# Nanobody changes against H/ACA ribonucleoprotein complex subunit 2

The target was H/ACA ribonucleoprotein complex subunit 2 from Hymenolepididae.

Target sequence: MSDDEVEVPSDDYITVLKGMKYSERMSLAGPIAKPLADKSLKKKIAKLIKKARTQKLVACGIKDCIKQVYKKKNEGIVVMAGDVSPIDTITHLHGICYTNGIPYCYVATRFDLGDSFASNINASCVCIRPHESYRDQYDEVVQKIKELEC

Starting nanobody, numbered sequentially: QVQLVESGGGLVQAGGSLRLSCAASRRSFEINLMAWFRQAPGKEREFVAKILPSLNRITYGDSVKGRFTISRDKGKNTVYLQMDSLKPEDTAVYYCAALVRIYWGGYYSLTVYWGQGTQVTVSS

Here is the predicted structure of the unmutated complex.
Amino acid sequence: MSDDEVEVPSDDYITVLKGMKYSERMSLAGPIAKPLADKSLKKKIAKLIKKARTQKLVACGIKDCIKQVYKKKNEGIVVMAGDVSPIDTITHLHGICYTNGIPYCYVATRFDLGDSFASNINASCVCIRPHESYRDQYDEVVQKIKELEC
Amino acid sequence: QVQLVESGGGLVQAGGSLRLSCAASRRSFEINLMAWFRQAPGKEREFVAKILPSLNRITYGDSVKGRFTISRDKGKNTVYLQMDSLKPEDTAVYYCAALVRIYWGGYYSLTVYWGQGTQVTVSS
Repeated sequence: MSDDEVEVPSDDYITVLKGMKYSERMSLAGPIAKPLADKSLKKKIAKLIKKARTQKLVACGIKDCIKQVYKKKNEGIVVMAGDVSPIDTITHLHGICYTNGIPYCYVATRFDLGDSFASNINASCVCIRPHESYRDQYDEVVQKIKELEC
Repeated sequence: QVQLVESGGGLVQAGGSLRLSCAASRRSFEINLMAWFRQAPGKEREFVAKILPSLNRITYGDSVKGRFTISRDKGKNTVYLQMDSLKPEDTAVYYCAALVRIYWGGYYSLTVYWGQGTQVTVSS
């Protein structure tokens, strides 16, 4: 597996996680997965991702997320999965987001992040760009993430 | 590599009891969940019971609640399933599962491991 990609989880792994409540899946996130979204924020992020995908404004995967953050240094929301990490690469993205003031957080697992795509695409991180059609939802997520950091 | 070894299966009369064990092999792996699943012929694998050690939380499937009890031995990475008031419908291969956080240089993954399964047969 490359530094820019994460291992696709097995059907058995997805089956086990799918049967858990989100509050239980939060306990499975690794120690570096902070700040971690609660159930309410995870739901808002999932809805936002679905809308942003319709506008083709979601970068998927660590390499594309880094590229997007560098291209628009004051724009975007980064969301990462807490159960699998190319540790060095995710730490680098975390540092870039902190330095550039990009709102970022984790959701508990790759299942929680992938479920937001309503597809089989498996991603360890995404970057969401704003758009007028979902600006209110985008801004709400930004605000909620800032509240986690405090 | 984590290996799970189940034991304690067998043939029992309806109304009887069995106690299954699942031992995780060597090394101090961080086990994030231990669980029992079962699969009867021609059916999908069914959740039976789980322990989330970090939350001290135990959960049972609806079909076994009140009859089965899951427990663990903190010192031995071993989980148990006490099965009481067994019914013919409980006949299945019982599988132990564990979620373990595994580290490879510069990478970590939460990974599921399964035991080989142990047969439980409940005769009427």

Every structure and every gain, loss or tie in binding described here was computed, not measured.

## S109D, L110F and V112L

In the binder's CDR3, Ser109 grazed the target, Leu110 packed against target Tyr13, Leu28 and Asp83, and Val112 against Asp12 and Tyr13. The changes left the predicted hold far looser than that of the starting design, the first template. No reliable pose emerged, leaving the cause unclear.

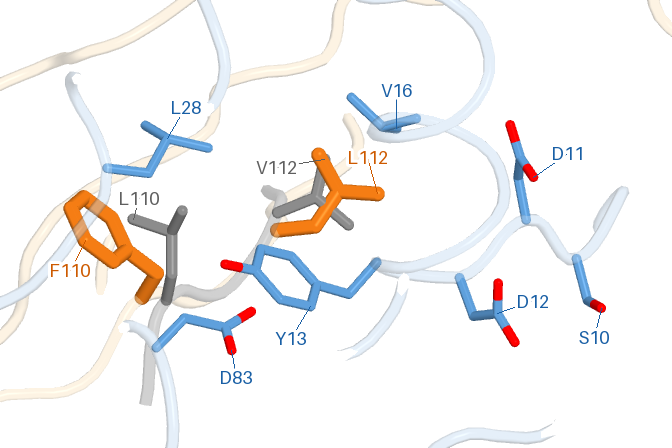
L110F and V112L near target Asp12, Tyr13, Leu28 and Asp83, with old side chains gray, new ones orange and target residues blue. Each close-up shows one of several predicted models, with close polar atoms joined by dashes; only those that persist from model to model count as bonds in the text.

## L33E, Y107G and L110N

Leu33 in CDR1 rested on target Met20, Tyr107 in CDR3 on Met1 and Val84 through Pro86, and Leu110 shared a backbone hydrogen bond with Asp83. This combination made for a much worse predicted binder. Its placement was uncertain, though lost nonpolar packing may have contributed.

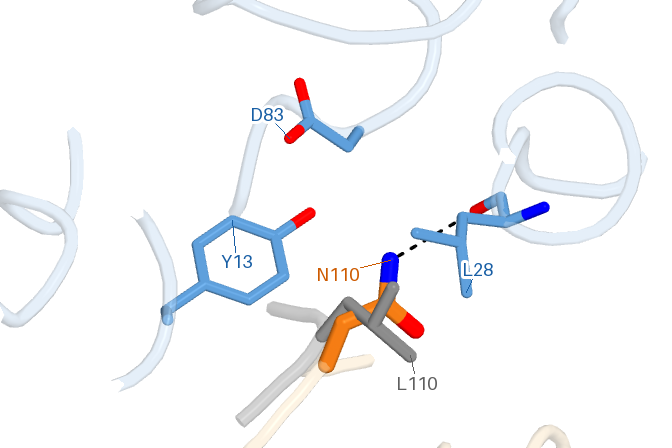
L110N beside target Tyr13, Leu28 and Asp83.

## R57Q and Y108H

Arg57 in CDR2 formed a salt bridge with target Glu24. Tyr108 in CDR3 lay among target Gly30, Ile32, Asp83 through Ser85 and Ile87, hydrogen-bonding to the backbone of Gly82 and Ser85. Predicted binding weakened relative to the template. Gln57 only brushed Glu24, and His108 packed on Pro31 alone. Losing either the charge pair or the tyrosine's extensive fit could explain the decline.

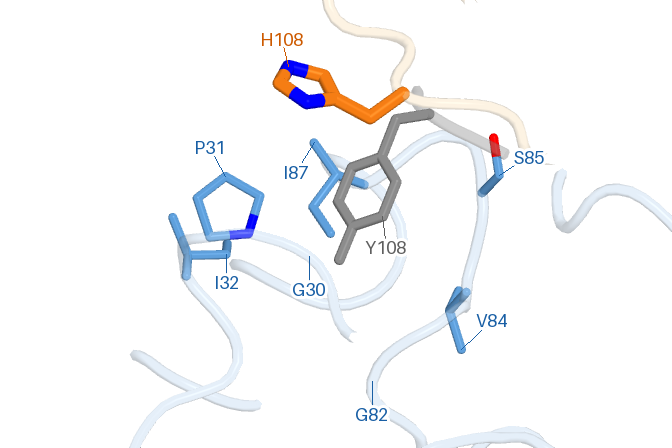
Y108H among target Gly30, Pro31, Ile32, Gly82 and Ser85.

## L33M and K50N

Leu33 touched target Met20, while Lys50 in CDR2 paired with Glu24. With both changes, the complex was expected to be less stable. Met33 additionally reached target Val16, but neutral Asn50 could not maintain the salt bridge, and Arg57 lost its own as well. That probably outweighed the added packing.

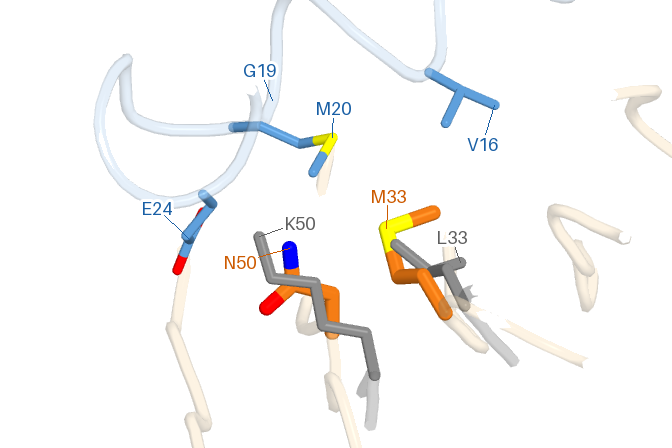
L33M and K50N facing target Val16, Met20 and Glu24.

## L99V, Y108T and L110A

Leu99 in CDR3 covered target Tyr13, Val16, Leu17 and Leu28, while Tyr108 and Leu110 engaged the loop around Asp83. When the mutant was modeled, the complex was greatly destabilized. No dependable arrangement appeared; shrinking these side chains together may have removed too much contact surface.

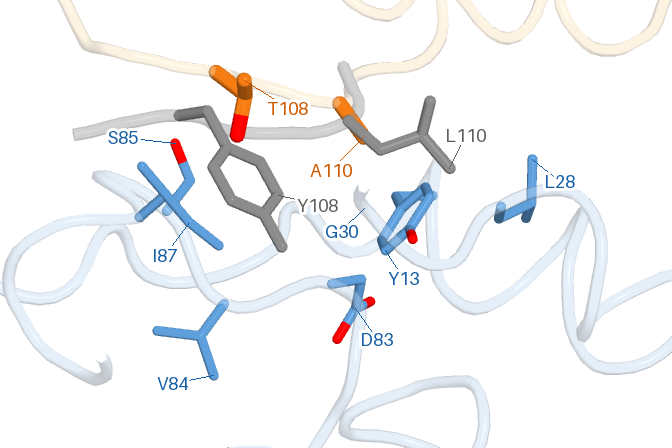
Y108T and L110A near target Tyr13, Leu28, Asp83 and Ser85.

## L52Q and Y107G

Leu52 in CDR2 lay against target Met20 and Glu24, and Tyr107 against the loop around Ser85. The pair seemed to hurt predicted binding severely. Without a trustworthy pose, the effects of a polar glutamine and a flexible glycine could not be separated.

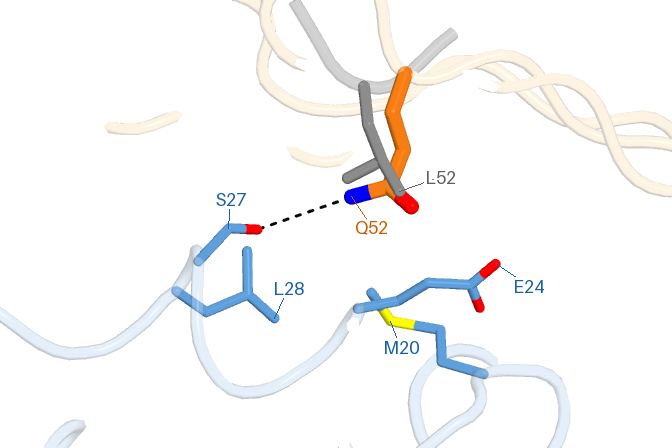
L52Q beside target Met20, Glu24, Ser27 and Leu28.

## L99Y, Y107K and Y108H

Leu99 occupied the target's nonpolar patch around Val16, and both tyrosines contacted Val84 and Ser85. The changes left the computed hold far looser than the template's. No pose was convincing, although the earlier His108 mutant suggested that histidine replaced this tyrosine poorly.

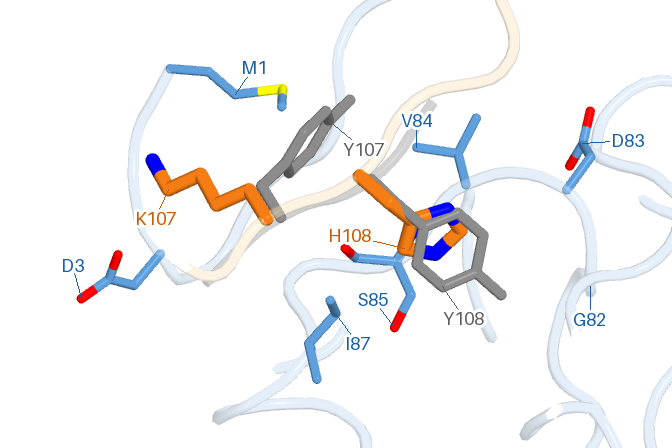
Y108H and Y107K, overlaid on the earlier design's pose, near target Met1, Asp83, Val84 and Ser85.

## S109Y and L110F

Ser109 skirted target Glu7, Asp83, Val84 and Arg110, while Leu110 bridged Tyr13, Leu28 and Asp83. These changes made for a worse predicted binder. Tyr109 met target Glu7, and Phe110 retained Tyr13 and Leu28 but lost the backbone bond to Asp83. Framework Phe37 and Leu99 also left target Val16, suggesting that the added bulk displaced the binder.

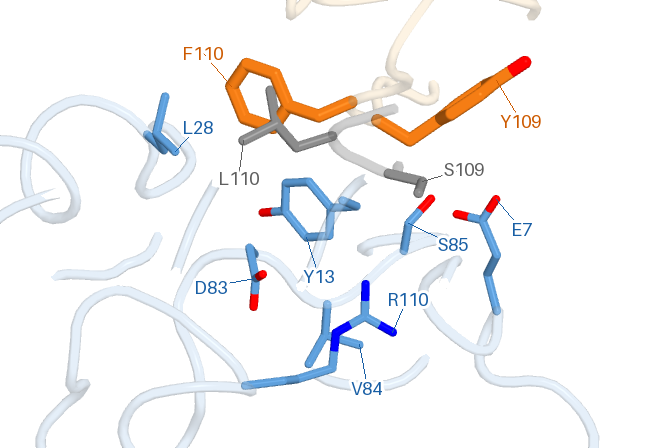
L110F and S109Y near target Glu7, Tyr13, Leu28 and Asp83.

## S54Y and Y103M

Ser54 in CDR2 lightly touched target Ser27, and Tyr103 in CDR3 grazed Pro31 and Ile87. The prediction was for weaker binding than the template's. Neither replacement made lasting contact, and Gly106 lost its backbone bond to target Ile87, so the cost may have been indirect.

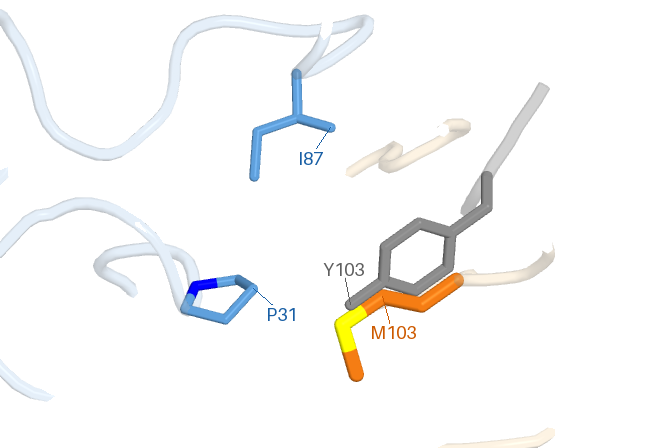
Y103M near target Pro31 and Ile87.

## Y103P and L110M

Tyr103 sat at the interface's edge, whereas Leu110 pressed on target Tyr13, Leu28 and Asp83. With both replaced, the complex was expected to be far less stable. No clear pose resulted. Proline restricts the backbone and might have distorted CDR3, but methionine could not be excluded as the cause.

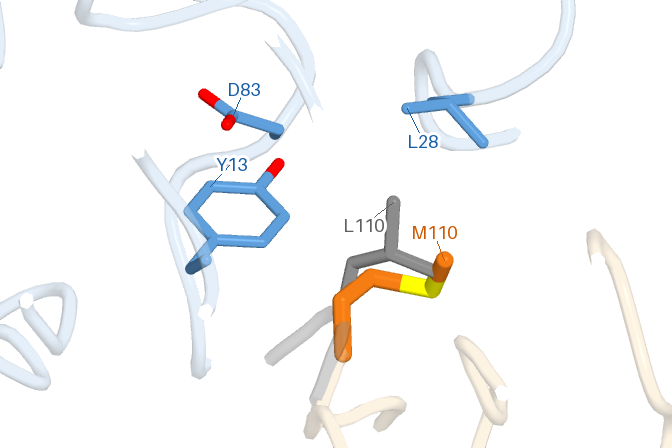
L110M beside target Tyr13, Leu28 and Asp83.

## L99I, Y103R and S109N

Leu99 packed on the target's helices, while Tyr103 and Ser109 made only glancing contacts. When these changes were modeled, the complex was destabilized. Ile99 kept target Val16 and Leu28 but lost Tyr13 and Leu17, and Arg103 found no steady partner. Asn109 gained a hydrogen bond to target Ser85, apparently too little compensation as Gly106 lost its bond to Ile87.

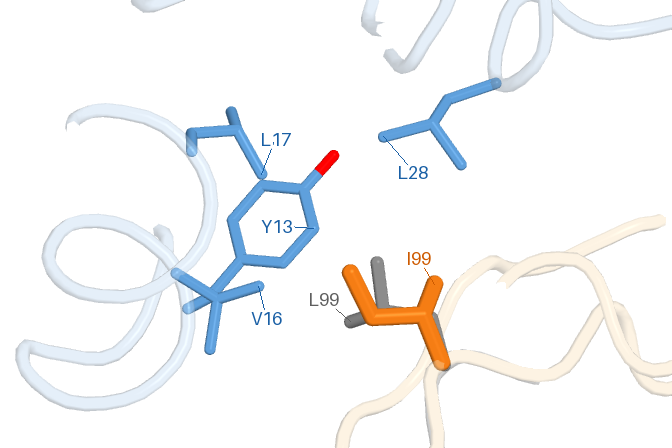
L99I facing target Tyr13, Val16, Leu17 and Leu28.

## L110T and T111N

Leu110 lay against target Tyr13, Leu28 and Asp83, while neighboring Thr111 had no consistent partner. The pair seemed to help predicted binding and became the template. Thr110 preserved the backbone bond to target Asp83 and added hydrogen bonds to the Leu28 backbone and, through its own backbone, to target Arg110. Asn111 made only faint contacts. A compact residue at binder position 110 may have eased the main chain's approach, although neither change was tested alone.

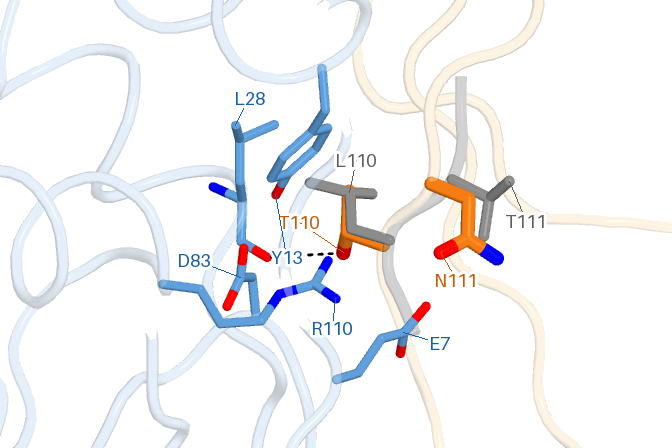
L110T and T111N near target Tyr13, Leu28, Asp83 and Arg110.

## L99V and S109L

Leu99 still covered the target's nonpolar patch, and Ser109 grazed Asp83, Val84 and Arg110. The changes left the predicted hold tighter than the template's, and both were carried forward. Val99 retained target Tyr13 and Leu28, while Leu109 packed on Val84, plausibly supplying a nonpolar contact that serine could not. L99V thus proved tolerable with different companions.

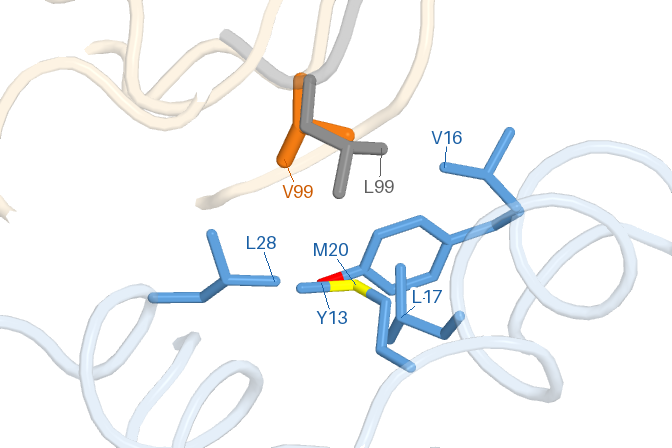
L99V facing target Tyr13, Val16, Leu17 and Leu28.

## Y107G and N111Y

Tyr107 now rested on target Ser85, Ile87 and His92, and Asn111 brushed Tyr13 and Arg110. This pair made for a far worse predicted binder. No credible pose was available to distinguish the loss of one ring from the addition of another.

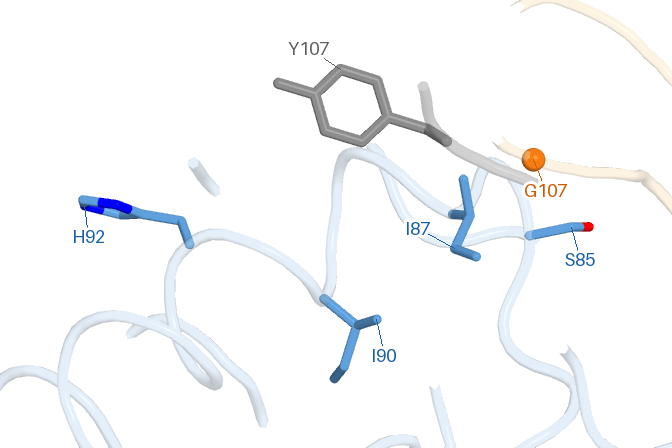
Y107G near target Ser85, Ile87 and His92.

## N32L, Y107G and V112A

Asn32 in CDR1 grazed target Leu28, Tyr107 lay on Ser85, Ile87 and His92, and Val112 on Asp12 and Tyr13. Predicted binding improved, and this mutant became the template. Leu32 packed on target Leu28, Ala112 kept Tyr13, and Gly107 only skimmed Ser85. Elsewhere, Val99 reached target Val16 and Trp104 reached Ile87. The new nonpolar contacts probably helped, and Y107G alone evidently could not explain the earlier losses.

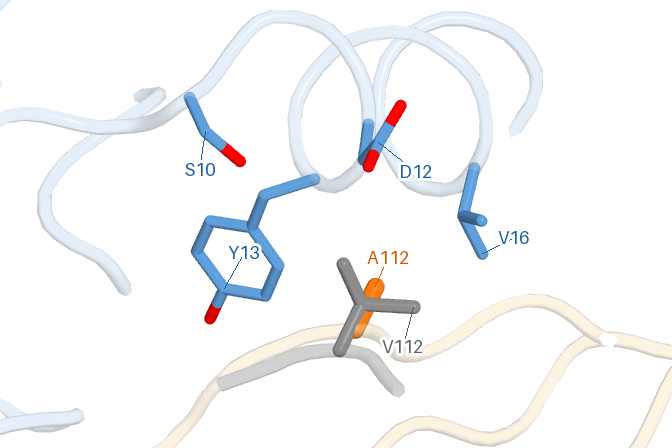
V112A beside target Asp12, Tyr13 and Val16.

## R57K and T110V

Arg57 paired with target Glu24, while Thr110 packed on Tyr13 and Asp83 and hydrogen-bonded to Asp83 and target Arg110. With these changes, the complex was expected to be about as stable as before, and the template was retained. Lys57 kept the salt bridge, though close to the like charge of target Lys21. Val110 preserved the packing and main-chain bonds, suggesting that shape mattered more than threonine's hydroxyl.

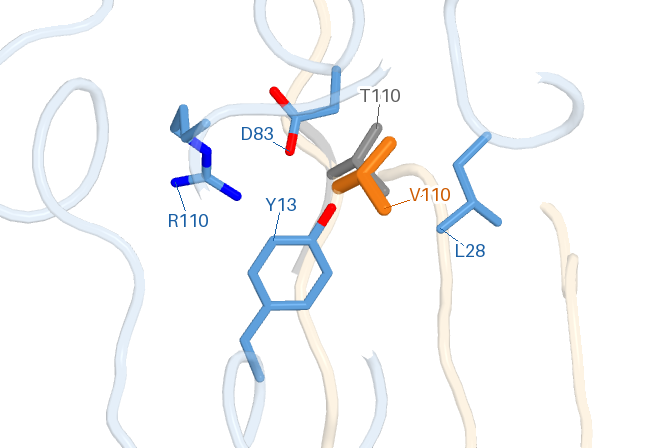
T110V beside target Tyr13, Asp83 and Arg110.

## Y108E, T110L and N111S

Tyr108 nestled between the target loops around Gly30 and Asp83, Thr110 bonded to Asp83, and Asn111 now hydrogen-bonded to target Arg110. When the mutant was modeled, the complex was strongly destabilized. Its pose was unresolved, but exchanging a well-packed ring for a negative charge near Asp83 was a plausible cause.

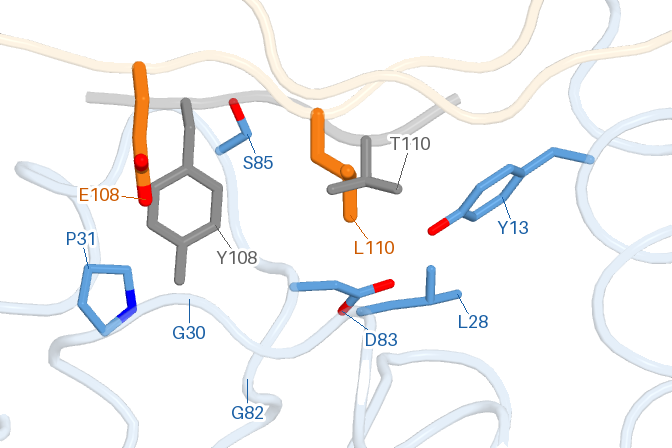
Y108E and T110L near target Tyr13, Gly30, Asp83 and Ser85.

## The resulting design

The best design carried N32L, L99V, Y107G, S109L, L110T, T111N and V112A. It was predicted to bind far better than the start, with a confidently modeled interface.

Final sequence: QVQLVESGGGLVQAGGSLRLSCAASRRSFEILLMAWFRQAPGKEREFVAKILPSLNRITYGDSVKGRFTISRDKGKNTVYLQMDSLKPEDTAVYYCAAVVRIYWGGGYLTNAYWGQGTQVTVSS

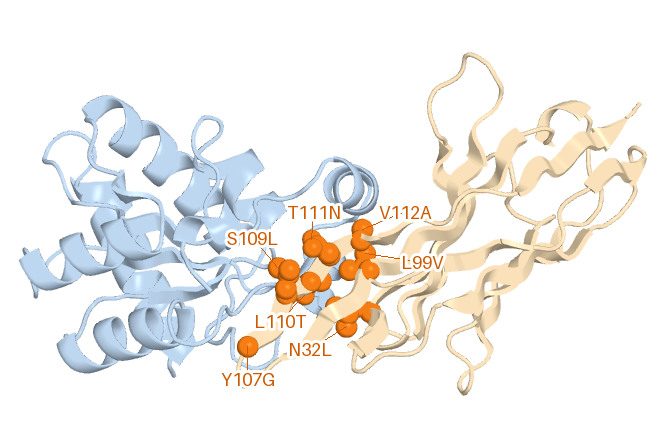
The final complex, with the target pale blue, the binder pale orange and side chains differing from the start as orange spheres.

## What the target favors

The predictions favored nonpolar cover for the target's helical face of Tyr13, Val16, Met20 and Leu28, supplied by binder Leu32, Leu33, Phe37, Leu52, Val99, Ala112 and Trp114. Target Glu24 was best met by positive charges at binder positions 50 and 57, with lysine apparently able to replace arginine at 57.

At the target's loops, they favored binder Tyr108 for packing and hydrogen bonding, Arg101 against the Leu28 and Ala29 backbone, and Leu109 against Val84. Compact, branched threonine or valine at binder position 110 supported main-chain bonds to target Asp83 and Arg110, assisted by Asn111. A ring at 107 was dispensable in the final setting.

The predictions argued against replacing Tyr108 or Tyr103, neutralizing positions 50 or 57, and introducing aromatic bulk at 109 through 111. Because every mutant combined changes, these preferences remained inferences.